The target was an OB-fold domain-containing protein from Actinomycetes.

Target sequence: MTAATTEILPTGPAPDDGDRPFWEGLREDRLLLPQCGACGQRRALGRAMCPGCWSFRTEWSPVTPAGTVHTWVRSARAFMSELDVPVPYVTVLVQLDDVPVRLLGILLGEDPRPAIGDRVTGVIQQPVNAEWPVLRWRFAGEGER

Starting minibinder sequence: QVEFHIPSTSGLNYDLEEVILPPMKMLGVEEMTFTARDTDDNALEVTARREKNGGIAAEIRPL

A model of the two together, with the target as the first chain:
């Protein structure tokens, strides 16, 4: 549902196109995140100005989609746009290994039960009714779940 | 309907802003109640409410 309605919200670039390279990167099976064109500092989506040097020069650099679970949520109702998995489902906020960025996404599996600190790797999937792929997660290697 | 798992209660508002507030905004939900659990399995009832300034406020009750 959108913020203004109860309908399922679309995935994809924000209206200002500021995050479009992230979404187009997913279509190319790549996780692209901003990197300052002046000082090289990496950052999360949603900020136009580098927090380290105040430049507006932005490049989009690949990041390995791997990290650890910082928080997680089990939801018995759909609270994410483009949901094509059954409830209950689990989302994880993942602390990436290589950049100071956290990313939210569905943890794949049948009612998985992660622990905070568990290692996960990214899986790029396109939900059935979505125009854009999304980044989802799975347990890294052999996981008891 | 929601089970929220956090590393500690000391960071709860920041975790709410990162995880709970965005779907509340996207779905147009002004207030919701759910359980949060920390890594020691302590359980809290959280009532989260969107603020007019765009933030999130929470009332907490131990379970």

Every structure and outcome described here came from a model's prediction, and none was measured in an experiment.

## Candidate 1: Gln1→Tyr

The first swap, Gln1→Tyr at the binder's N-terminus, was predicted to impair binding. In the starting design, our first reference, Gln1 made a backbone hydrogen bond with target Ala76 and rested against target Arg77. With tyrosine, the binder could not be placed reliably, so the cause remained unclear. Glutamine stayed.

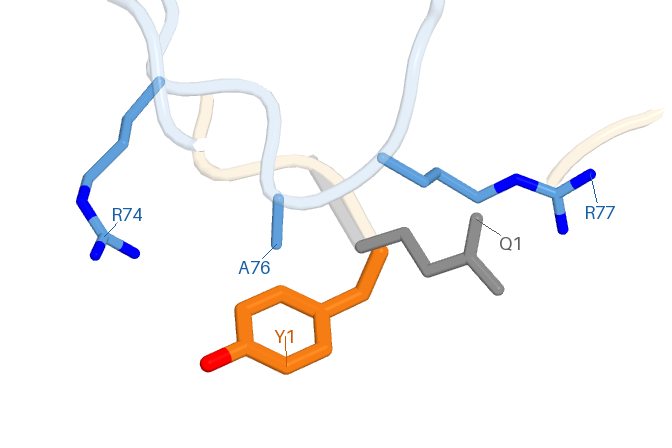
Gln1→Tyr is shown with the old side chain in gray, the new one in orange, and target Arg74, Ala76 and Arg77 in blue. Only one of the repeated predictions is pictured each time, with dashes for its possible hydrogen bonds; some don't hold up in repeat predictions, and the text doesn't count them.

## Candidate 2: His5→Tyr

With His5→Tyr, in the binder's first strand, the modelled interaction got far weaker. His5 had paired its backbone with target Trp72 and also lain against that residue. The candidate gave no dependable bound structure and was dropped. Perhaps the larger ring fitted poorly where the binder and target strands met.

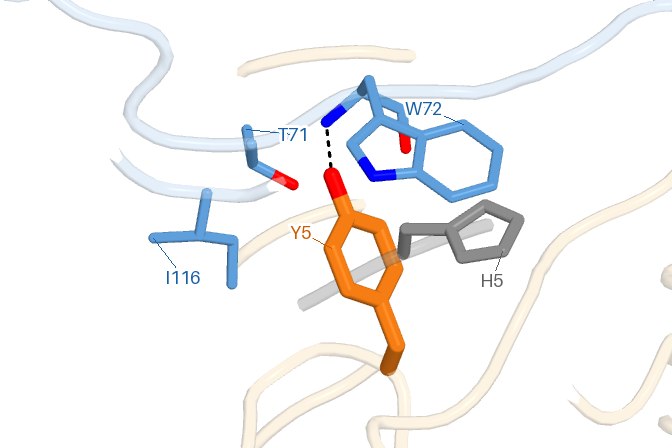
His5→Tyr is shown beside target Thr71, Trp72 and Ile116.

## Candidate 3: Ile6→Arg

One residue along, Ile6→Arg sharply reduced predicted binding. Isoleucine had sat against target Thr71, whereas the arginine candidate found no convincing position on the target. A branched, nonpolar side chain suits a strand, and a long, charged one may have been hard to accommodate. The reference kept Ile6.

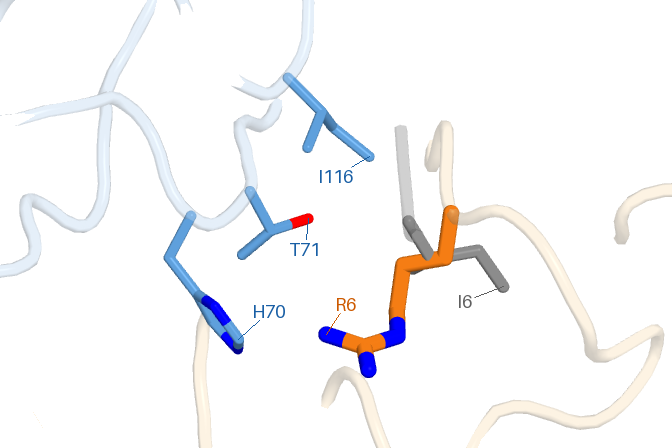
Ile6→Arg appears with target His70, Thr71 and Ile116.

## Candidate 4: Lys25→Ile

In the binder's helix, Lys25→Ile was expected to hurt badly. Lys25 had no consistent contact with the target, and the candidate's placement was uncertain, so contacts did not explain the result. Replacing a charge with a nonpolar side chain less suited to helices might have disturbed the binder itself. The swap was discarded.

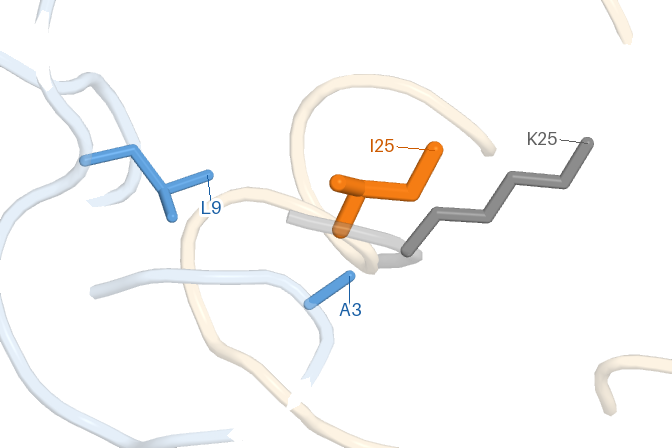
The Lys25→Ile candidate is laid onto the reference's pose, with target Ala3 and Leu9 drawn.

## Candidate 5: Val19→Met

The candidate carrying Val19→Met, also in the helix, was predicted to bind far better. Valine had touched target Val73 and Leu93. Methionine kept those contacts and extended to target Thr71, Trp72, Thr91, Val92 and Leu104, while binder Phe4 gained contact with target Thr71.

The longer, flexible side chain probably filled a largely nonpolar patch on the target's strands that valine had covered only in part. This candidate became the reference.

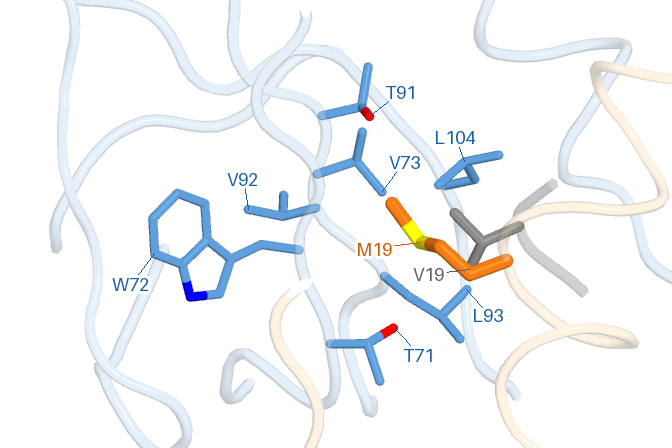
Val19→Met is shown among target Thr71, Trp72, Val73, Thr91, Val92, Leu93 and Leu104.

## Candidate 6: His5→Lys

Back on the first strand, His5→Lys was predicted to impair binding severely. Histidine's backbone bond and contact with target Trp72 gave way to a complex too uncertain to interpret. A flexible, positive chain may have been a poor substitute for a compact ring beside the tryptophan. His5 remained.

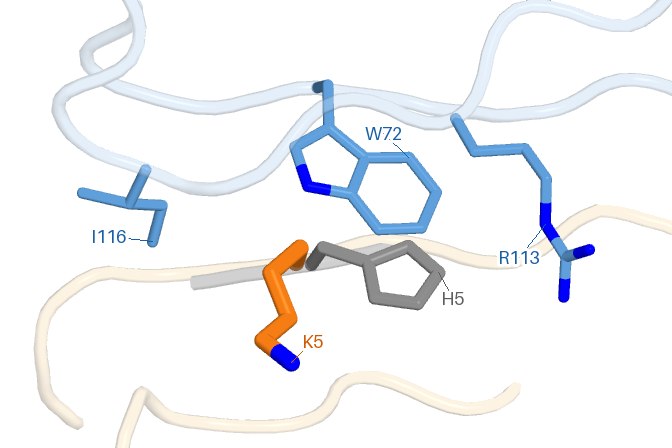
His5→Lys appears alongside target Trp72, Arg113 and Ile116.

## Candidate 7: Pro23→Leu

The helix swap Pro23→Leu improved predicted binding. In the reference, proline only grazed target Leu104, whereas leucine settled against target Val73, part of the patch that binder Met19 covered.

Leucine offered more nonpolar reach, along with the backbone NH that proline lacks for hydrogen bonding within a helix. Either could have contributed. Leu23 joined Met19 in the reference.

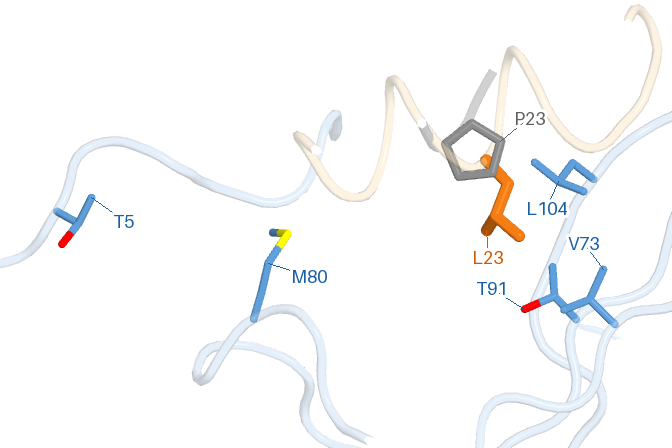
Pro23→Leu is shown with target Val73, Met80, Thr91 and Leu104.

## Candidate 8: Pro7→Asn

After Pro7→Asn, in the loop following the first strand, predicted binding was essentially unchanged. Proline had leaned on target Ile116, which asparagine hardly reached, and binder Asp15 lost its contact with target Thr71. Those contacts apparently mattered little here. With nothing gained, the reference kept proline.

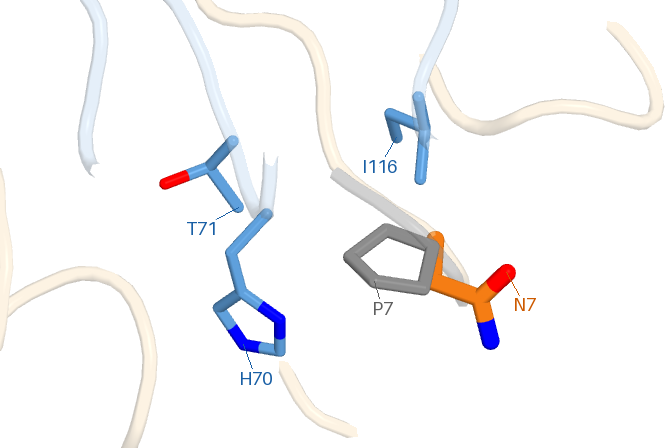
Pro7→Asn is drawn near target His70, Thr71 and Ile116.

## Candidate 9: Leu27→Trp

With Leu27→Trp, toward the end of the helix, the modelled interaction got stronger. Both side chains lay against Phe79 and Met80 in a target loop, and binder Met26 now touched target Met80 too.

Since position 27 kept the same partners, the likely benefit was that a broad aromatic ring covered them more fully. Such rings interact favorably with both phenylalanine and methionine. Trp27 was carried forward into the reference.

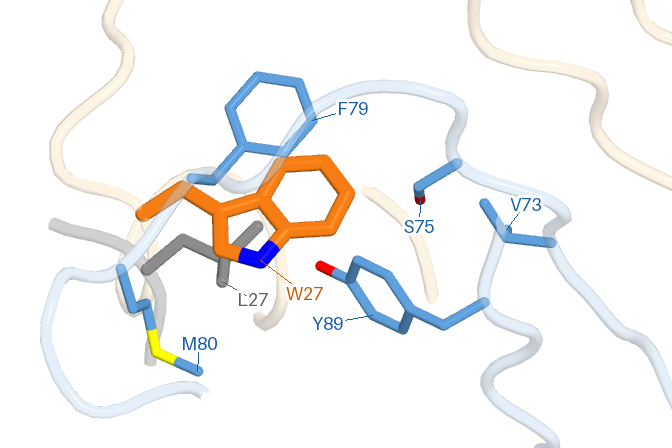
Leu27→Trp is shown with target Phe79, Met80 and Tyr89.

## Candidate 10: Met19→Leu

Met19→Leu, in the middle of the helix, was expected neither to help nor to hurt. Leucine retained contact with target Thr71, Trp72, Val73, Leu93 and Leu104. It no longer reached target Thr91 or Val92, although binder Leu23 picked up Thr91.

This suggested that the patch needed a nonpolar side chain longer than valine, with no special need for sulfur. Methionine stayed in the reference.

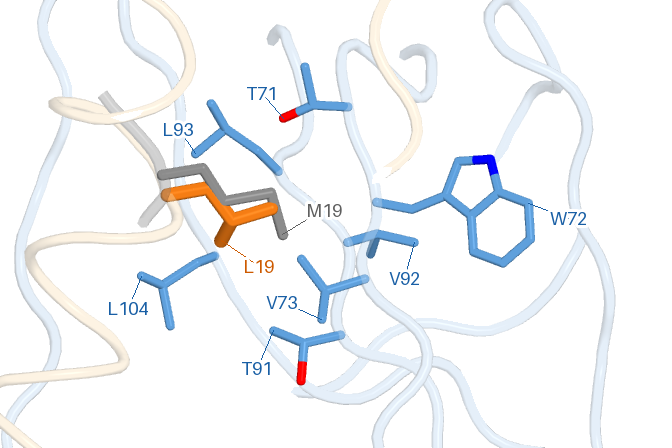
Met19→Leu appears among target Thr71, Trp72, Val73, Thr91, Val92, Leu93 and Leu104.

## Candidate 11: Glu3→Lys

Reversing a charge in the first strand, Glu3→Lys greatly reduced predicted binding. Both residues made the same backbone hydrogen bond with target Arg74, so the contacts alone did not account for the loss.

Charge repulsion was a plausible cause. In the starting design, Glu3 had formed salt bridges with target Arg74 and Arg113. Those were not evident in the current reference, but lysine would still have brought a positive charge near the arginines. Glutamate was retained.

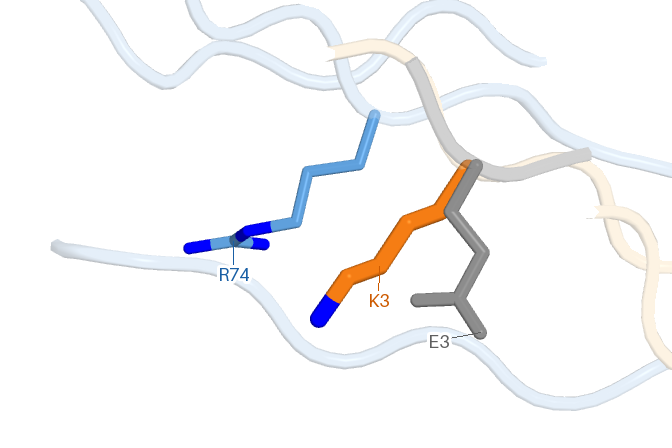
Glu3→Lys is shown next to target Arg74.

## Candidate 12: Met26→Asp

The candidate with Met26→Asp in its helix was predicted to bind about as well as the reference. Methionine's contact with target Met80 gave way to a faint brush with target Leu9, while binder Pro22 came against target Leu104. Tolerance of so different a side chain suggested that position 26 lay at the rim of the interface. The swap was not adopted.

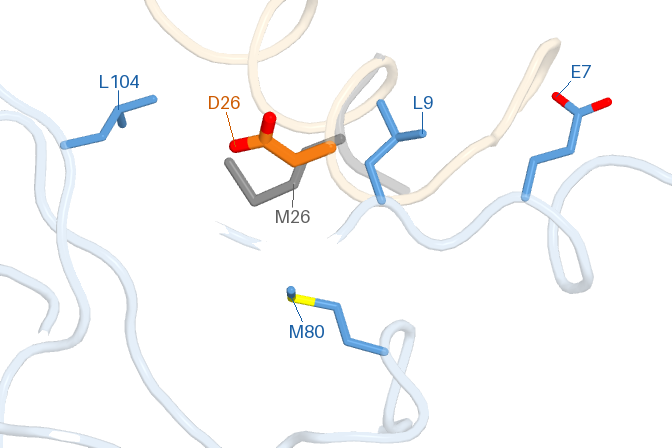
Met26→Asp is drawn with target Glu7, Leu9, Met80 and Leu104.

## Candidate 13: Asp15→Arg

Early in the helix, Asp15→Arg left the modelled interaction about as strong as before. Aspartate had touched target Thr71. Arginine instead formed a hydrogen bond with target His70, but came close to the like charge of target Arg102. Binder Glu18 also gained a hydrogen bond to that histidine and lost its close packing against Arg102. Gains and losses may have cancelled, and Asp15 stayed.

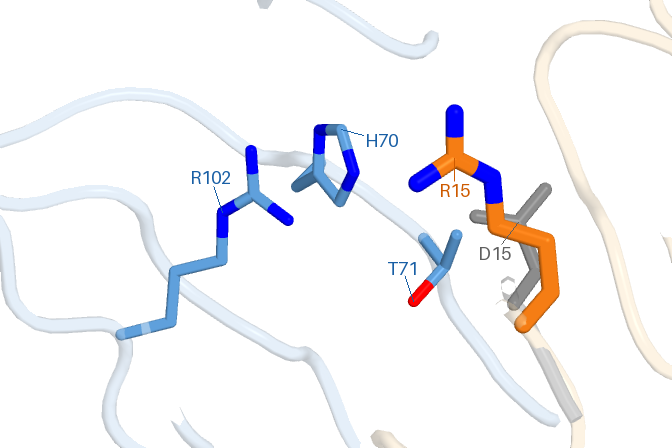
Asp15→Arg appears with target His70, Thr71 and Arg102.

## Candidate 14: His5→Glu

His5→Glu, in the first strand, was expected to hurt. Glutamate preserved both the backbone bond and the packing with target Trp72, and it also reached target Ile116. Elsewhere, binder Pro7 gained contact with target His70, while binder Glu18 no longer lay against target Arg102.

These shifts gave no clear explanation. Since tyrosine and lysine had also been predicted to bind worse, histidine's small, mostly neutral ring may have suited this spot particularly well. The reference kept it.

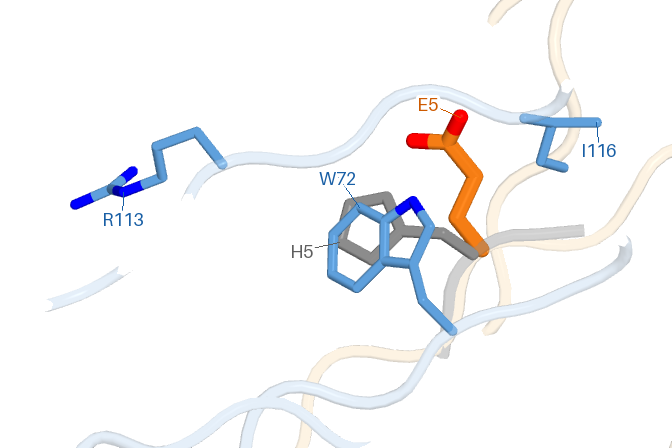
His5→Glu is shown beside target Trp72, Arg113 and Ile116.

## Candidate 15: Gln1→Ser

At the N-terminus, Gln1→Ser made little difference to predicted binding. Serine kept the backbone hydrogen bond with target Ala76 but gave up glutamine's contact with target Arg77, which therefore seemed dispensable. The reference did not change.

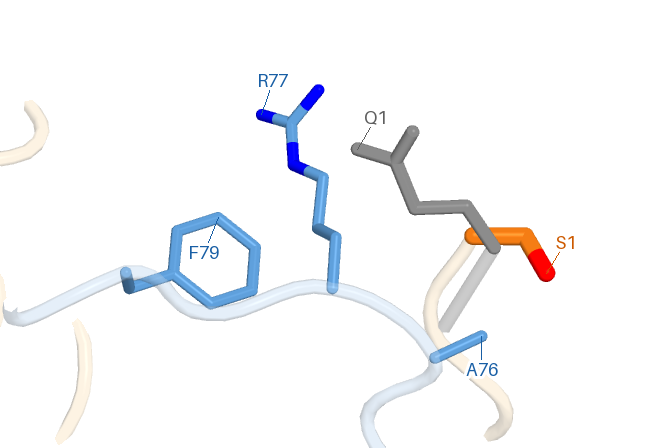
Gln1→Ser is drawn with target Ala76, Arg77 and Phe79.

## Candidate 16: Trp27→Tyr

With Trp27→Tyr in the helix, predicted binding held roughly steady. Like tryptophan, tyrosine rested on target Phe79 and Met80, and it added a hydrogen bond to target Tyr89. That bond brought no evident gain, perhaps because polar groups must give up water to pair with each other. Either aromatic ring appeared to serve, and Trp27 remained.

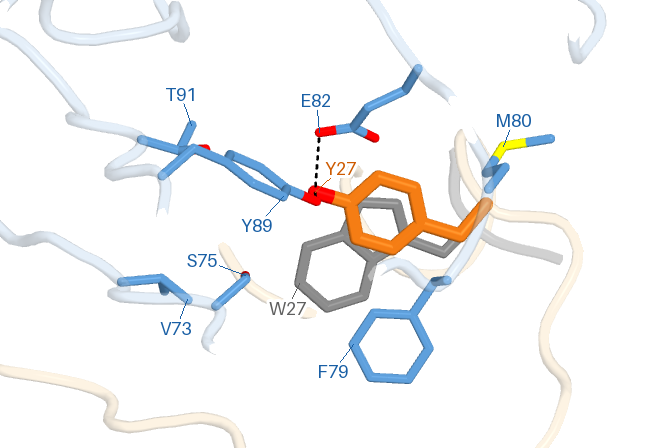
Trp27→Tyr appears with target Phe79, Met80 and Tyr89.

## Candidate 17: Gln1→Arg

Gln1→Arg, at the start of the chain, was predicted neither to improve nor to impair binding. As with serine, the backbone bond to target Ala76 survived and the contact with target Arg77 disappeared. Polar side chains both short and long were thus tolerated, so size alone seemed unlikely to explain the earlier tyrosine result. Glutamine was kept.

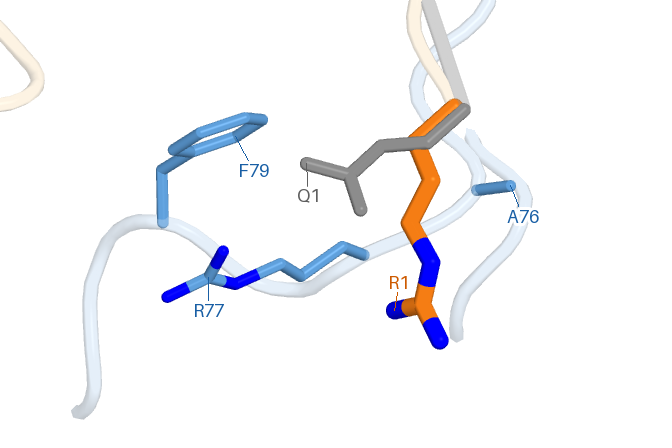
Gln1→Arg is shown near target Ala76, Arg77 and Phe79.

## What the predictions favored

The best design overall was candidate 9, which combined Val19→Met, Pro23→Leu and Leu27→Trp. It was predicted to bind far better than the starting design, and its interface was modelled with confidence.

Final sequence: QVEFHIPSTSGLNYDLEEMILPLMKMWGVEEMTFTARDTDDNALEVTARREKNGGIAAEIRPL

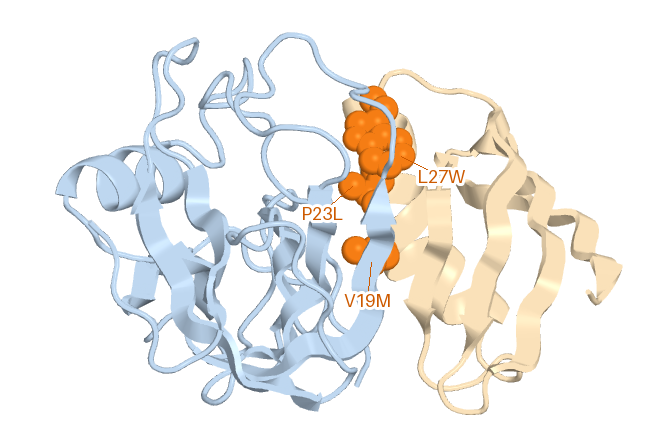
The whole final complex is shown with the target in pale blue, the binder in pale orange, and the side chains that differ from the start as orange spheres.

The predictions favored a binder that paired a strand with the target, with backbone hydrogen bonds from binder positions 1, 3 and 5 to target Ala76, Arg74 and Trp72, respectively. Side chains mattered there too. Among the residues tried, the preferences were acidic glutamate at 3, histidine at 5 and nonpolar isoleucine at 6.

They also favored a helix presenting sizeable nonpolar side chains: methionine or leucine at 19 over target Val73, Leu93 and Leu104, leucine at 23 against target Val73, and tryptophan or tyrosine at 27 against target Phe79 and Met80. Binder positions 1, 7, 15 and 26 accepted certain polar or charged replacements without predicted benefit.

The choices to avoid, by these predictions, were tyrosine at 1, a positive charge at 3 or 6, tyrosine, lysine or glutamate at 5, and the smaller valine at 19 and proline at 23. Isoleucine at 25 belonged with them, even though the lysine it replaced had no lasting contact with the target.